Q: What is the target, and how does the starting design sit on it?

A: The target is a MerR family transcriptional regulator from Bacillota, possibly just one domain: MTQYTSGQFAKLANATLRTIRYYDKEGLLKPSFVASNGFRFYNDNDLIKLQQILLFKYLGFSLAEIKSMNLNDVDPLTLSNALFVQKKMVEEKIG

The binder is a nanobody, numbered sequentially along its chain, and starts as: EVQLVESGGGLVQAGGSLRLSCVASGIDVEDYQLAWYRQPPGNERDWVATISGDNLYYADSVKGRFTVSRDNAKNTLYLQMNSLEPEDTATYYCWDIDTGIWGQGTLVTVSS

Modelled complex:
């Protein structure tokens, strides 16, 4: 299973490390693995969750609303729809 | 460009104390996962301690004797070493897992 450091994870999601730290601190998105020496790692499922969080924030949802959503189980259709919507919104902002 | 600069090493007698500093540039110590490692003469680098957010982790060999802290305003990571033993003799490095950057190291020699 692929594991990313917080910095690698942030890069993959085009997010800042400060955002990743904030989401961990607030309990919105916790690392999937914490090694015995304390280093934190995220996996591909966490990336899907982060993309969903970022999408909902872009759409105007509050942090509290996002936390109340069931983001723990992400199916391929949900991911595909989220990525499609994100792509469409980026195209409109560039337009 | 990311840089880590360790300082505070020196010669100390067994039972003594030292405080090591690691001044960071190019990263914020508040946001990054940072660790102390040490390399005893002729040996590999060993993990000593980690600070990740508000969480602190220590190797069993240093628990109760070493304390990690940081000063975000000075962008500096600290290692307070108490009750030093000759086995603590090593070059001490700070390390950033996200960038893979090591500092130059600071030598600590503990004499009996």
């Amino acid at each position: 299973m692929t594991q990313y450091t917080s910095g690698q994870f942030a890069k993959l999601a085009n997010a800042t490390l400060r955002t990743i730290r904030y989401y961990d601190k607030e309990g919105l998105l916790k690392p999937s693995f914490v090694a015995s020496n304390g280093f934190r790692f995220y996996n591909d499922n966490d990336l899907i969750k982060l993309q969903q969080i970022l999408l909902f924030k872009y759409l105007g949802f509050s942090l509290a609303e996002i936390k109340s959503m069931n983001l723990n189980d992400v199916d391929p259709l949900t991911l595909s729809n989220a990525l499609f919507v994100q792509k469409k919104m980026v195209e409109e902002k560039i337009g | 460009e990311v840089q880590l600069v360790e300082s505070g090493g020196g010669l100390v007698q067994a039972g003594g104390s030292l405080r090591l500093s690691c001044v960071a540039s190019g990263i914020d110590v508040e946001d990054y996962q940072l660790a102390w490692y040490r390399q005893p003469p002729g040996n590999e680098r060993d993990w000593v301690a980690t600070i990740s957010g508000d969480n602190l982790y220590y190797a069993d060999s240093v628990k109760g004797r070493f304390t990690v802290s940081r000063d975000n305003a000075k962008n500096t990571l600290y290692l307070q070493m108490n009750s030093l033993e000759p086995e603590d003799t090593a070059t001490y490095y700070c390390w950033d897992i996200d960038t893979g950057i090591w500092g130059q190291g600071t030598l600590v020699t503990v004499s009996s």

All structures, and the effect of each substitution, are computational predictions rather than measurements. The nanobody's Gln33, Ala35, Thr50, Trp95 and Ile97 gather around Phe39 on a target strand, with framework Trp47 against the target's loop residue Asn37. CDR1 Asp28 and Asp31 form salt bridges with Arg18 on a target helix.

Q: The first round is Tyr32→Trp in CDR1, where the tyrosine rests against target Leu17. What happens?

A: Predicted binding is reduced, and no reliable pose emerges. The larger indole may not fit beside the leucine.

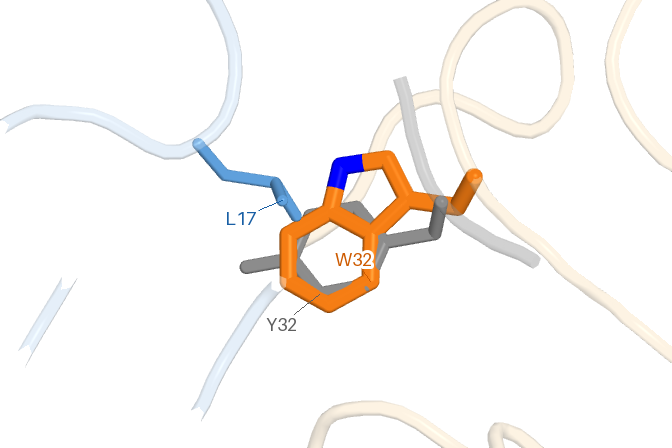
Tyr32→Trp near Leu17, with the old side chain gray, the new one orange and target residues blue. Here and below, any dashes link polar atoms that lie close in one sampled model; the description keeps to bonds found in a majority of the models.

Q: In CDR2, Tyr57 lies against target Asn37 and Gly38 and hydrogen-bonds to Arg40. What about Tyr57→Asn?

A: It is predicted to be harmless, though the lead stays as it is. Asparagine keeps both packing partners without the Arg40 bond, suggesting that bond is dispensable.

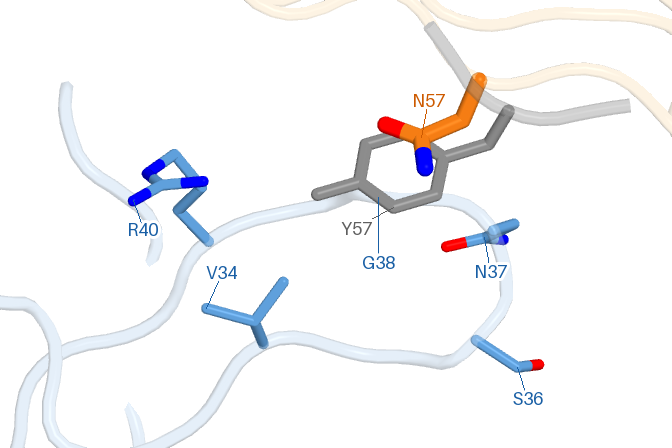
Tyr57→Asn with target Val34, Ser36, Asn37, Gly38 and Arg40.

Q: Next come Trp95→Met and Asp98→Asn together, in CDR3. Trp95 contacts target Phe39, while Asp98 hydrogen-bonds to Thr5 and the backbone of Ser6 and Gly7.

A: The modelled interface deteriorates sharply, leaving no dependable pose. Losing the aromatic ring could be responsible, as could losing a charge suited to backbone amides at the start of a helix.

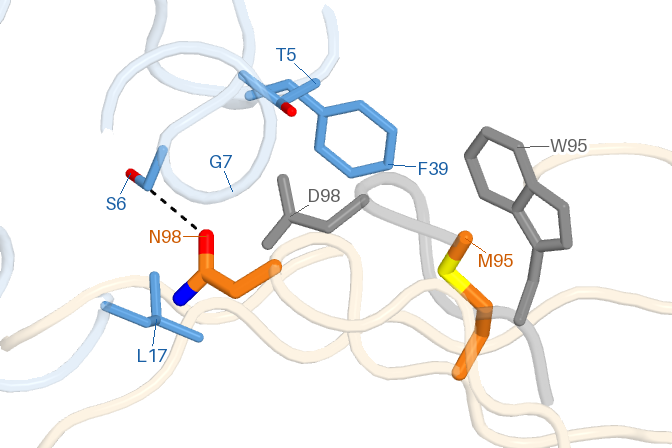
Trp95→Met and Asp98→Asn with target Thr5, Ser6, Gly7, Leu17 and Phe39.

Q: Gly100, also in CDR3, has no steady contact with the target. What does Gly100→Pro do?

A: Predicted affinity increases, and this becomes the current lead. Proline makes no steady contact either, and Asp98 loses its bond to the target's Ser6 backbone, so contacts don't explain the gain. Proline may stiffen the loop.

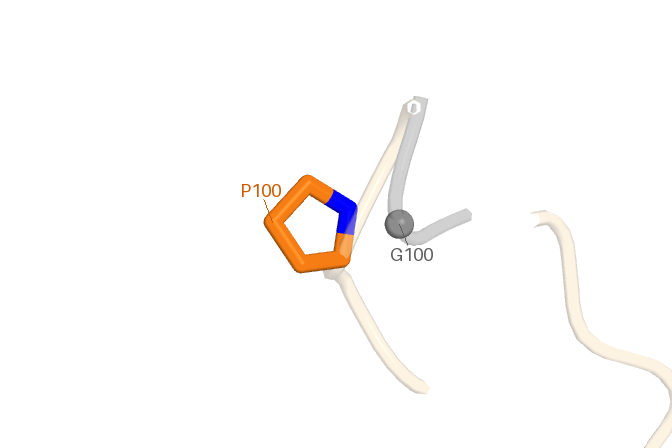
Gly100→Pro, with no target residue close enough to draw.

Q: In the current lead, CDR2 Ser52 hydrogen-bonds to target Arg40. How does Ser52→Lys fare?

A: It is expected to hurt badly, and the nanobody's placement becomes uncertain. A long, positive side chain beside arginine probably brings both crowding and repulsion.

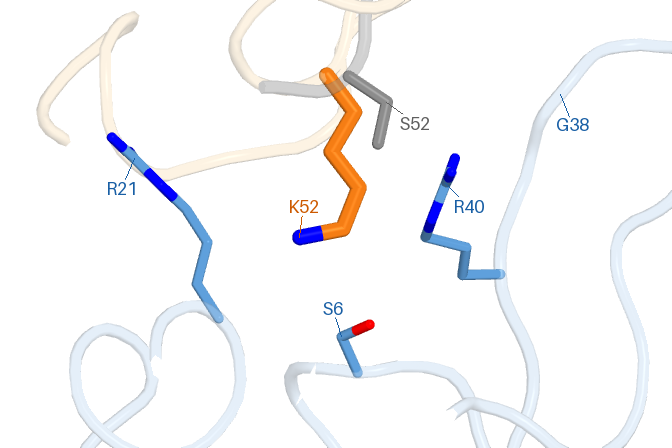
Ser52→Lys, laid onto the earlier pose, with target Ser6, Arg21, Gly38 and Arg40.

Q: Nearby, Thr50 hydrogen-bonds to the target's Asn37 backbone and touches Phe39. What about Thr50→Phe?

A: Predicted binding is greatly reduced, with no trustworthy pose. The ring is probably too large for the space threonine occupies.

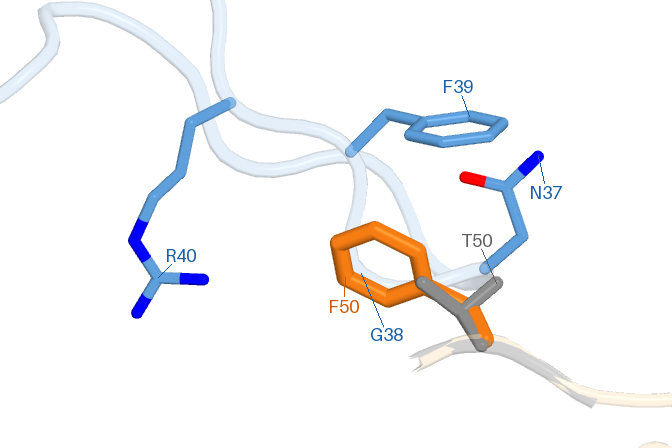
Thr50→Phe, laid onto the earlier pose, with target Asn37, Gly38, Phe39 and Arg40.

Q: And Thr50→Ile, at that same spot beside target Asn37 and Phe39?

A: This too is predicted to be very harmful, and the pose is unresolved. Isoleucine branches like threonine but reaches further and lacks the hydroxyl; either difference could matter.

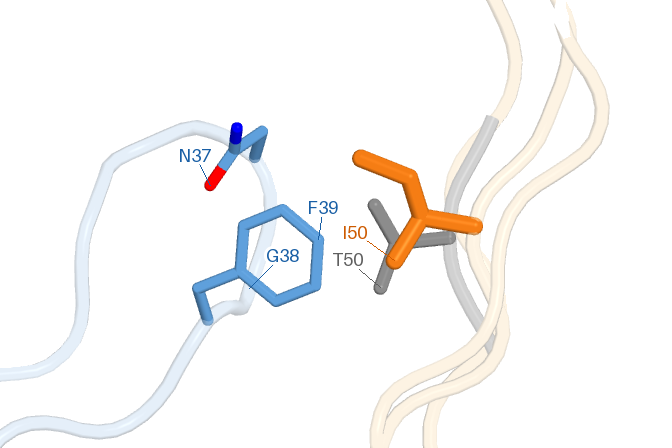
Thr50→Ile with target Asn37, Gly38 and Phe39.

Q: CDR1 Asp31 now forms salt bridges with target Arg18 and Arg21. What follows from Asp31→Lys?

A: Predicted affinity decreases steeply, and no convincing pose remains. The lysine's positive charge is likely repelled by the arginines.

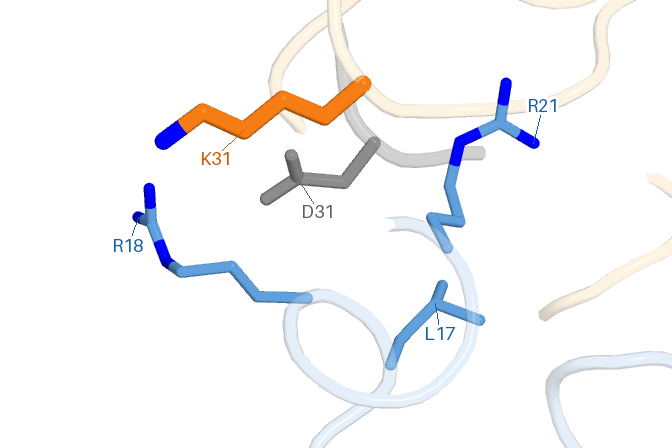
Asp31→Lys with target Leu17, Arg18 and Arg21.

Q: Ala35 sits against target Phe39. How does Ala35→Val compare?

A: The modelled interface deteriorates severely and the pose becomes unreliable. Alanine's small size probably leaves room for the target's ring that valine would take away.

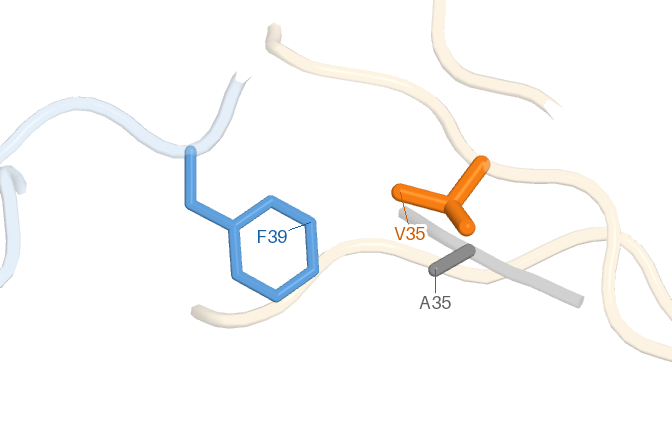
Ala35→Val with target Phe39.

Q: Trp95 also leans on target Phe39. What does Trp95→Ile do on its own?

A: It is expected to hurt. Isoleucine makes no steady target contact, while the nanobody's Gln33 loses its packing with Phe39 and Ile97 with Phe41. The broad indole seems to support the surrounding interface too.

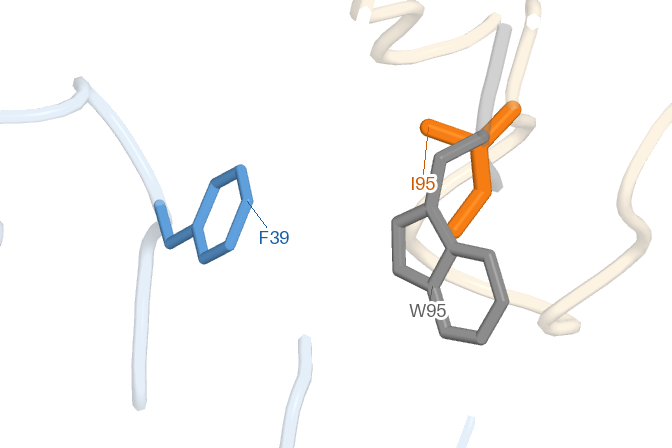
Trp95→Ile with target Phe39.

Q: CDR3 Ile97 nestles against target Thr5, Phe39 and Phe41. What about Ile97→Gly?

A: Predicted binding is reduced, with no clear pose. Removing the side chain probably leaves this hydrophobic patch uncovered and loosens the loop.

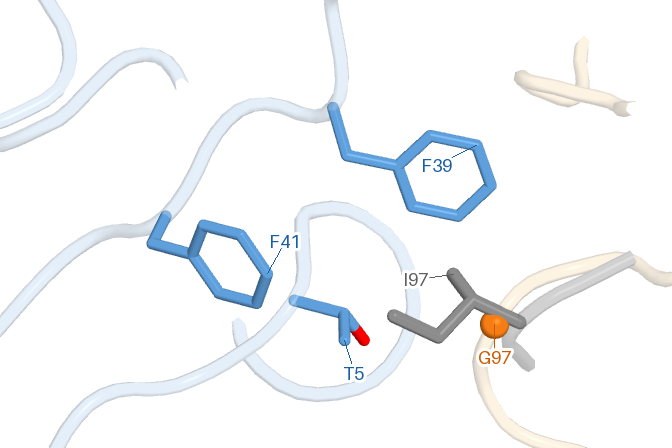
Ile97→Gly with target Thr5, Phe39 and Phe41.

Q: Now Tyr57→Asp is paired with Ile97→Thr. The tyrosine meets target Asn37, Gly38 and Arg40; the isoleucine meets Thr5, Phe39 and Phe41.

A: The pair is predicted to be highly harmful and yields no credible pose. Threonine may cover the phenylalanines poorly, or aspartate may be costly to bury; their effects cannot be separated.

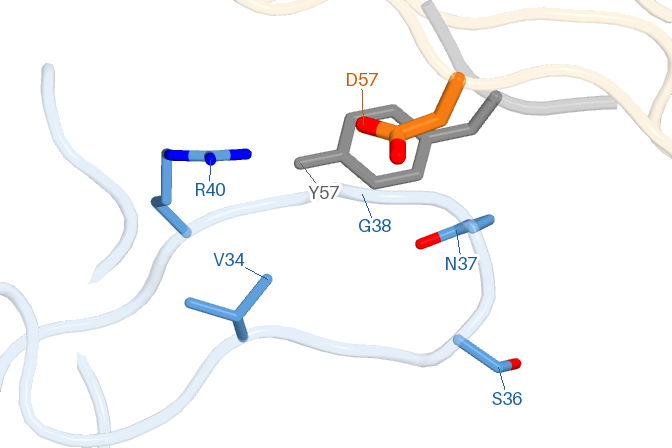
Tyr57→Asp with target Val34, Ser36, Asn37, Gly38 and Arg40.

Q: Tyr57→Asn returns, this time alongside Pro100. The tyrosine still contacts target Asn37 and Gly38 and bonds to Arg40. What is the result?

A: Predicted affinity increases, and the substitution joins the current lead. Asparagine packs only against Gly38 here, so contacts don't account for the gain. Since it was neutral earlier, its benefit may depend on Pro100 or reflect variation between predictions.

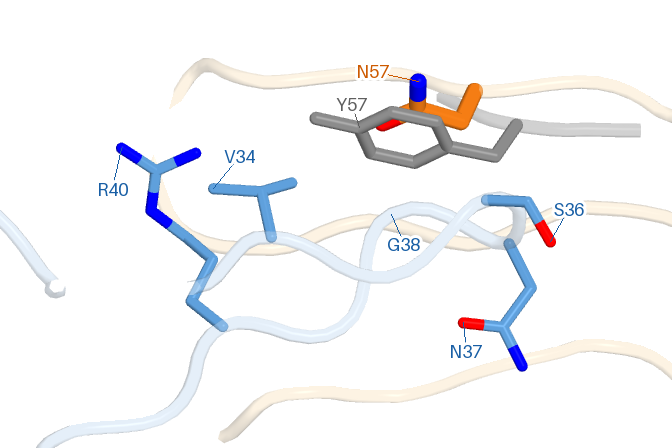
Tyr57→Asn in the Pro100 design, with target Val34, Ser36, Asn37, Gly38 and Arg40.

Q: What about Thr50→Val, replacing the residue that bonds to the target's Asn37 backbone and touches Phe39?

A: Predicted binding is essentially unchanged, and the lead keeps threonine. Valine packs against Asn37 and Phe39 without the hydrogen bond. It matches threonine's shape, so bulk is the likelier problem with isoleucine and phenylalanine, although those were tried in an earlier lead.

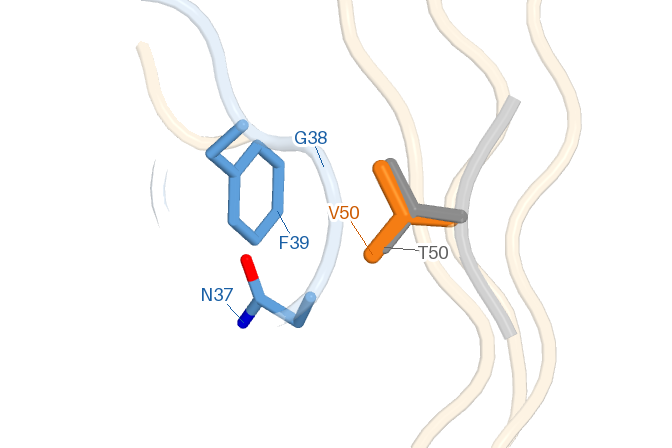
Thr50→Val with target Asn37, Gly38 and Phe39.

Q: Next are Gln33→Arg and Ile97→Asn. CDR1 Gln33 contacts target Phe39 and Arg40, hydrogen-bonding to Ser6 and the Arg40 backbone; Ile97 covers Thr5, Phe39 and Phe41.

A: Together they are expected to hurt greatly, and no firm pose is found. The new arginine may repel target Arg40, and asparagine is a poor match for aromatic rings, but neither is tested alone.

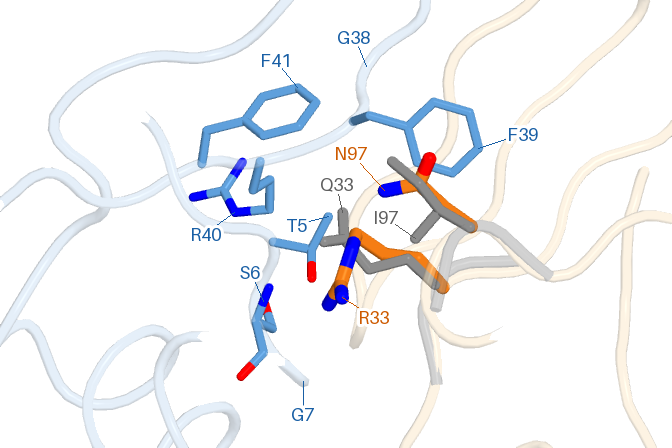
Gln33→Arg and Ile97→Asn, laid onto the earlier pose, with target Thr5, Ser6, Gly7 and Gly38 through Phe41.

Q: What about Asp31→Tyr with Tyr32→His? Both old residues touch target Leu17, and the aspartate forms salt bridges with Arg18 and Arg21.

A: The modelled interface improves, making this the current lead. Tyr31 packs against Leu17, Arg18 and Arg21 and hydrogen-bonds to Arg18, while His32 stays on Leu17. The nanobody's Asp98 regains its Ser6 backbone bond and packs against Ser6 and Leu17, but loses its Thr5 bond; Glu30 loses a salt bridge with target Arg21. An aromatic ring can lie along arginines, and the smaller histidine may let CDR3 settle closer, though neither substitution can be credited alone.

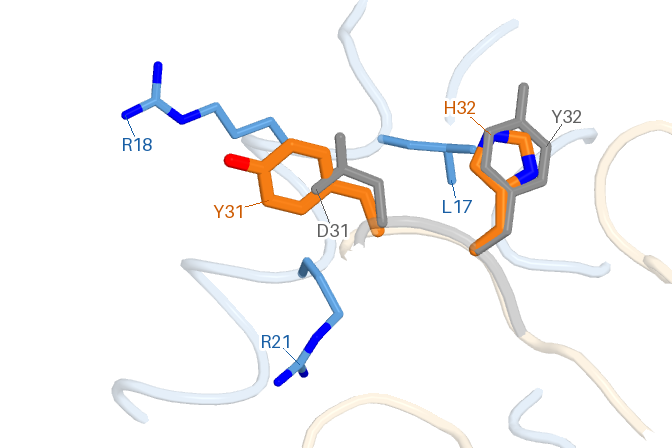
Asp31→Tyr and Tyr32→His with target Leu17, Arg18 and Arg21.

Q: And Gln33→Gly with Asn57→Gly? Gln33 engages target Ser6, Phe39 and Arg40, while Asn57 now rests on Asn37 and Gly38.

A: Predicted affinity decreases sharply. Gly33 only grazes Phe39, and Gly57 scarcely reaches Asn37. Lost packing, lost hydrogen bonds and added flexibility could all contribute, from either position.

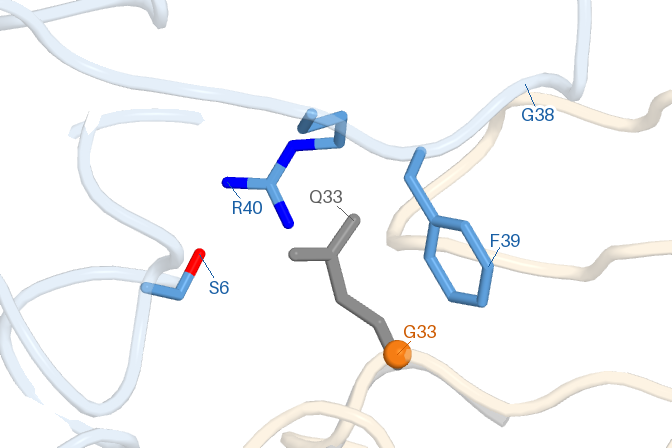
Gln33→Gly with target Ser6, Gly38, Phe39 and Arg40.

Q: Which design is best overall?

A: The one carrying Asp31→Tyr, Tyr32→His, Tyr57→Asn and Gly100→Pro. Its interface is confidently modelled, and predicted binding is greatly improved over the start.

Its sequence is: EVQLVESGGGLVQAGGSLRLSCVASGIDVEYHQLAWYRQPPGNERDWVATISGDNLNYADSVKGRFTVSRDNAKNTLYLQMNSLEPEDTATYYCWDIDTPIWGQGTLVTVSS

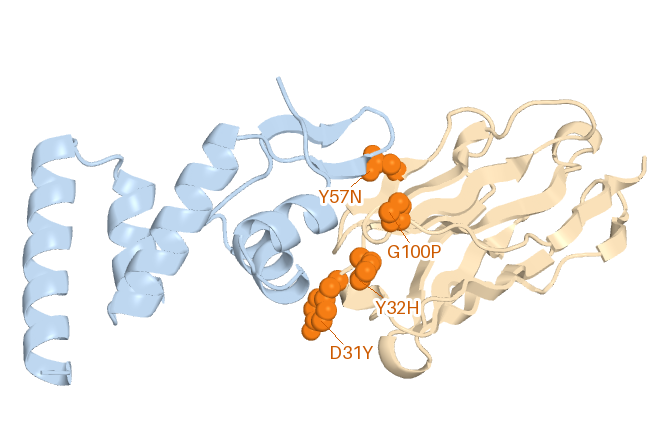
The final complex, target pale blue and nanobody pale orange, with side chains that differ from the start as orange spheres.

Q: What does this target want from a binder?

A: The predictions favor a close fit around target Phe39: a broad aromatic at nanobody position 95, a hydrophobic side chain at 97, a tiny one at 35, and threonine or valine at 50. The best design also keeps Gln33 and Asp98 for hydrogen bonds to the target backbone, though both were changed only in pairs.

Against target Leu17, Arg18 and Arg21, the predictions favor Tyr31 with His32, so a salt bridge from position 31 appears optional. Asparagine suits position 57 beside the target's Asn37 and Gly38, and proline suits 100 without steady contact. They disfavor lysine near the target's arginines, added bulk at 32, 35 or 50, and trimming the side chains that cover Phe39.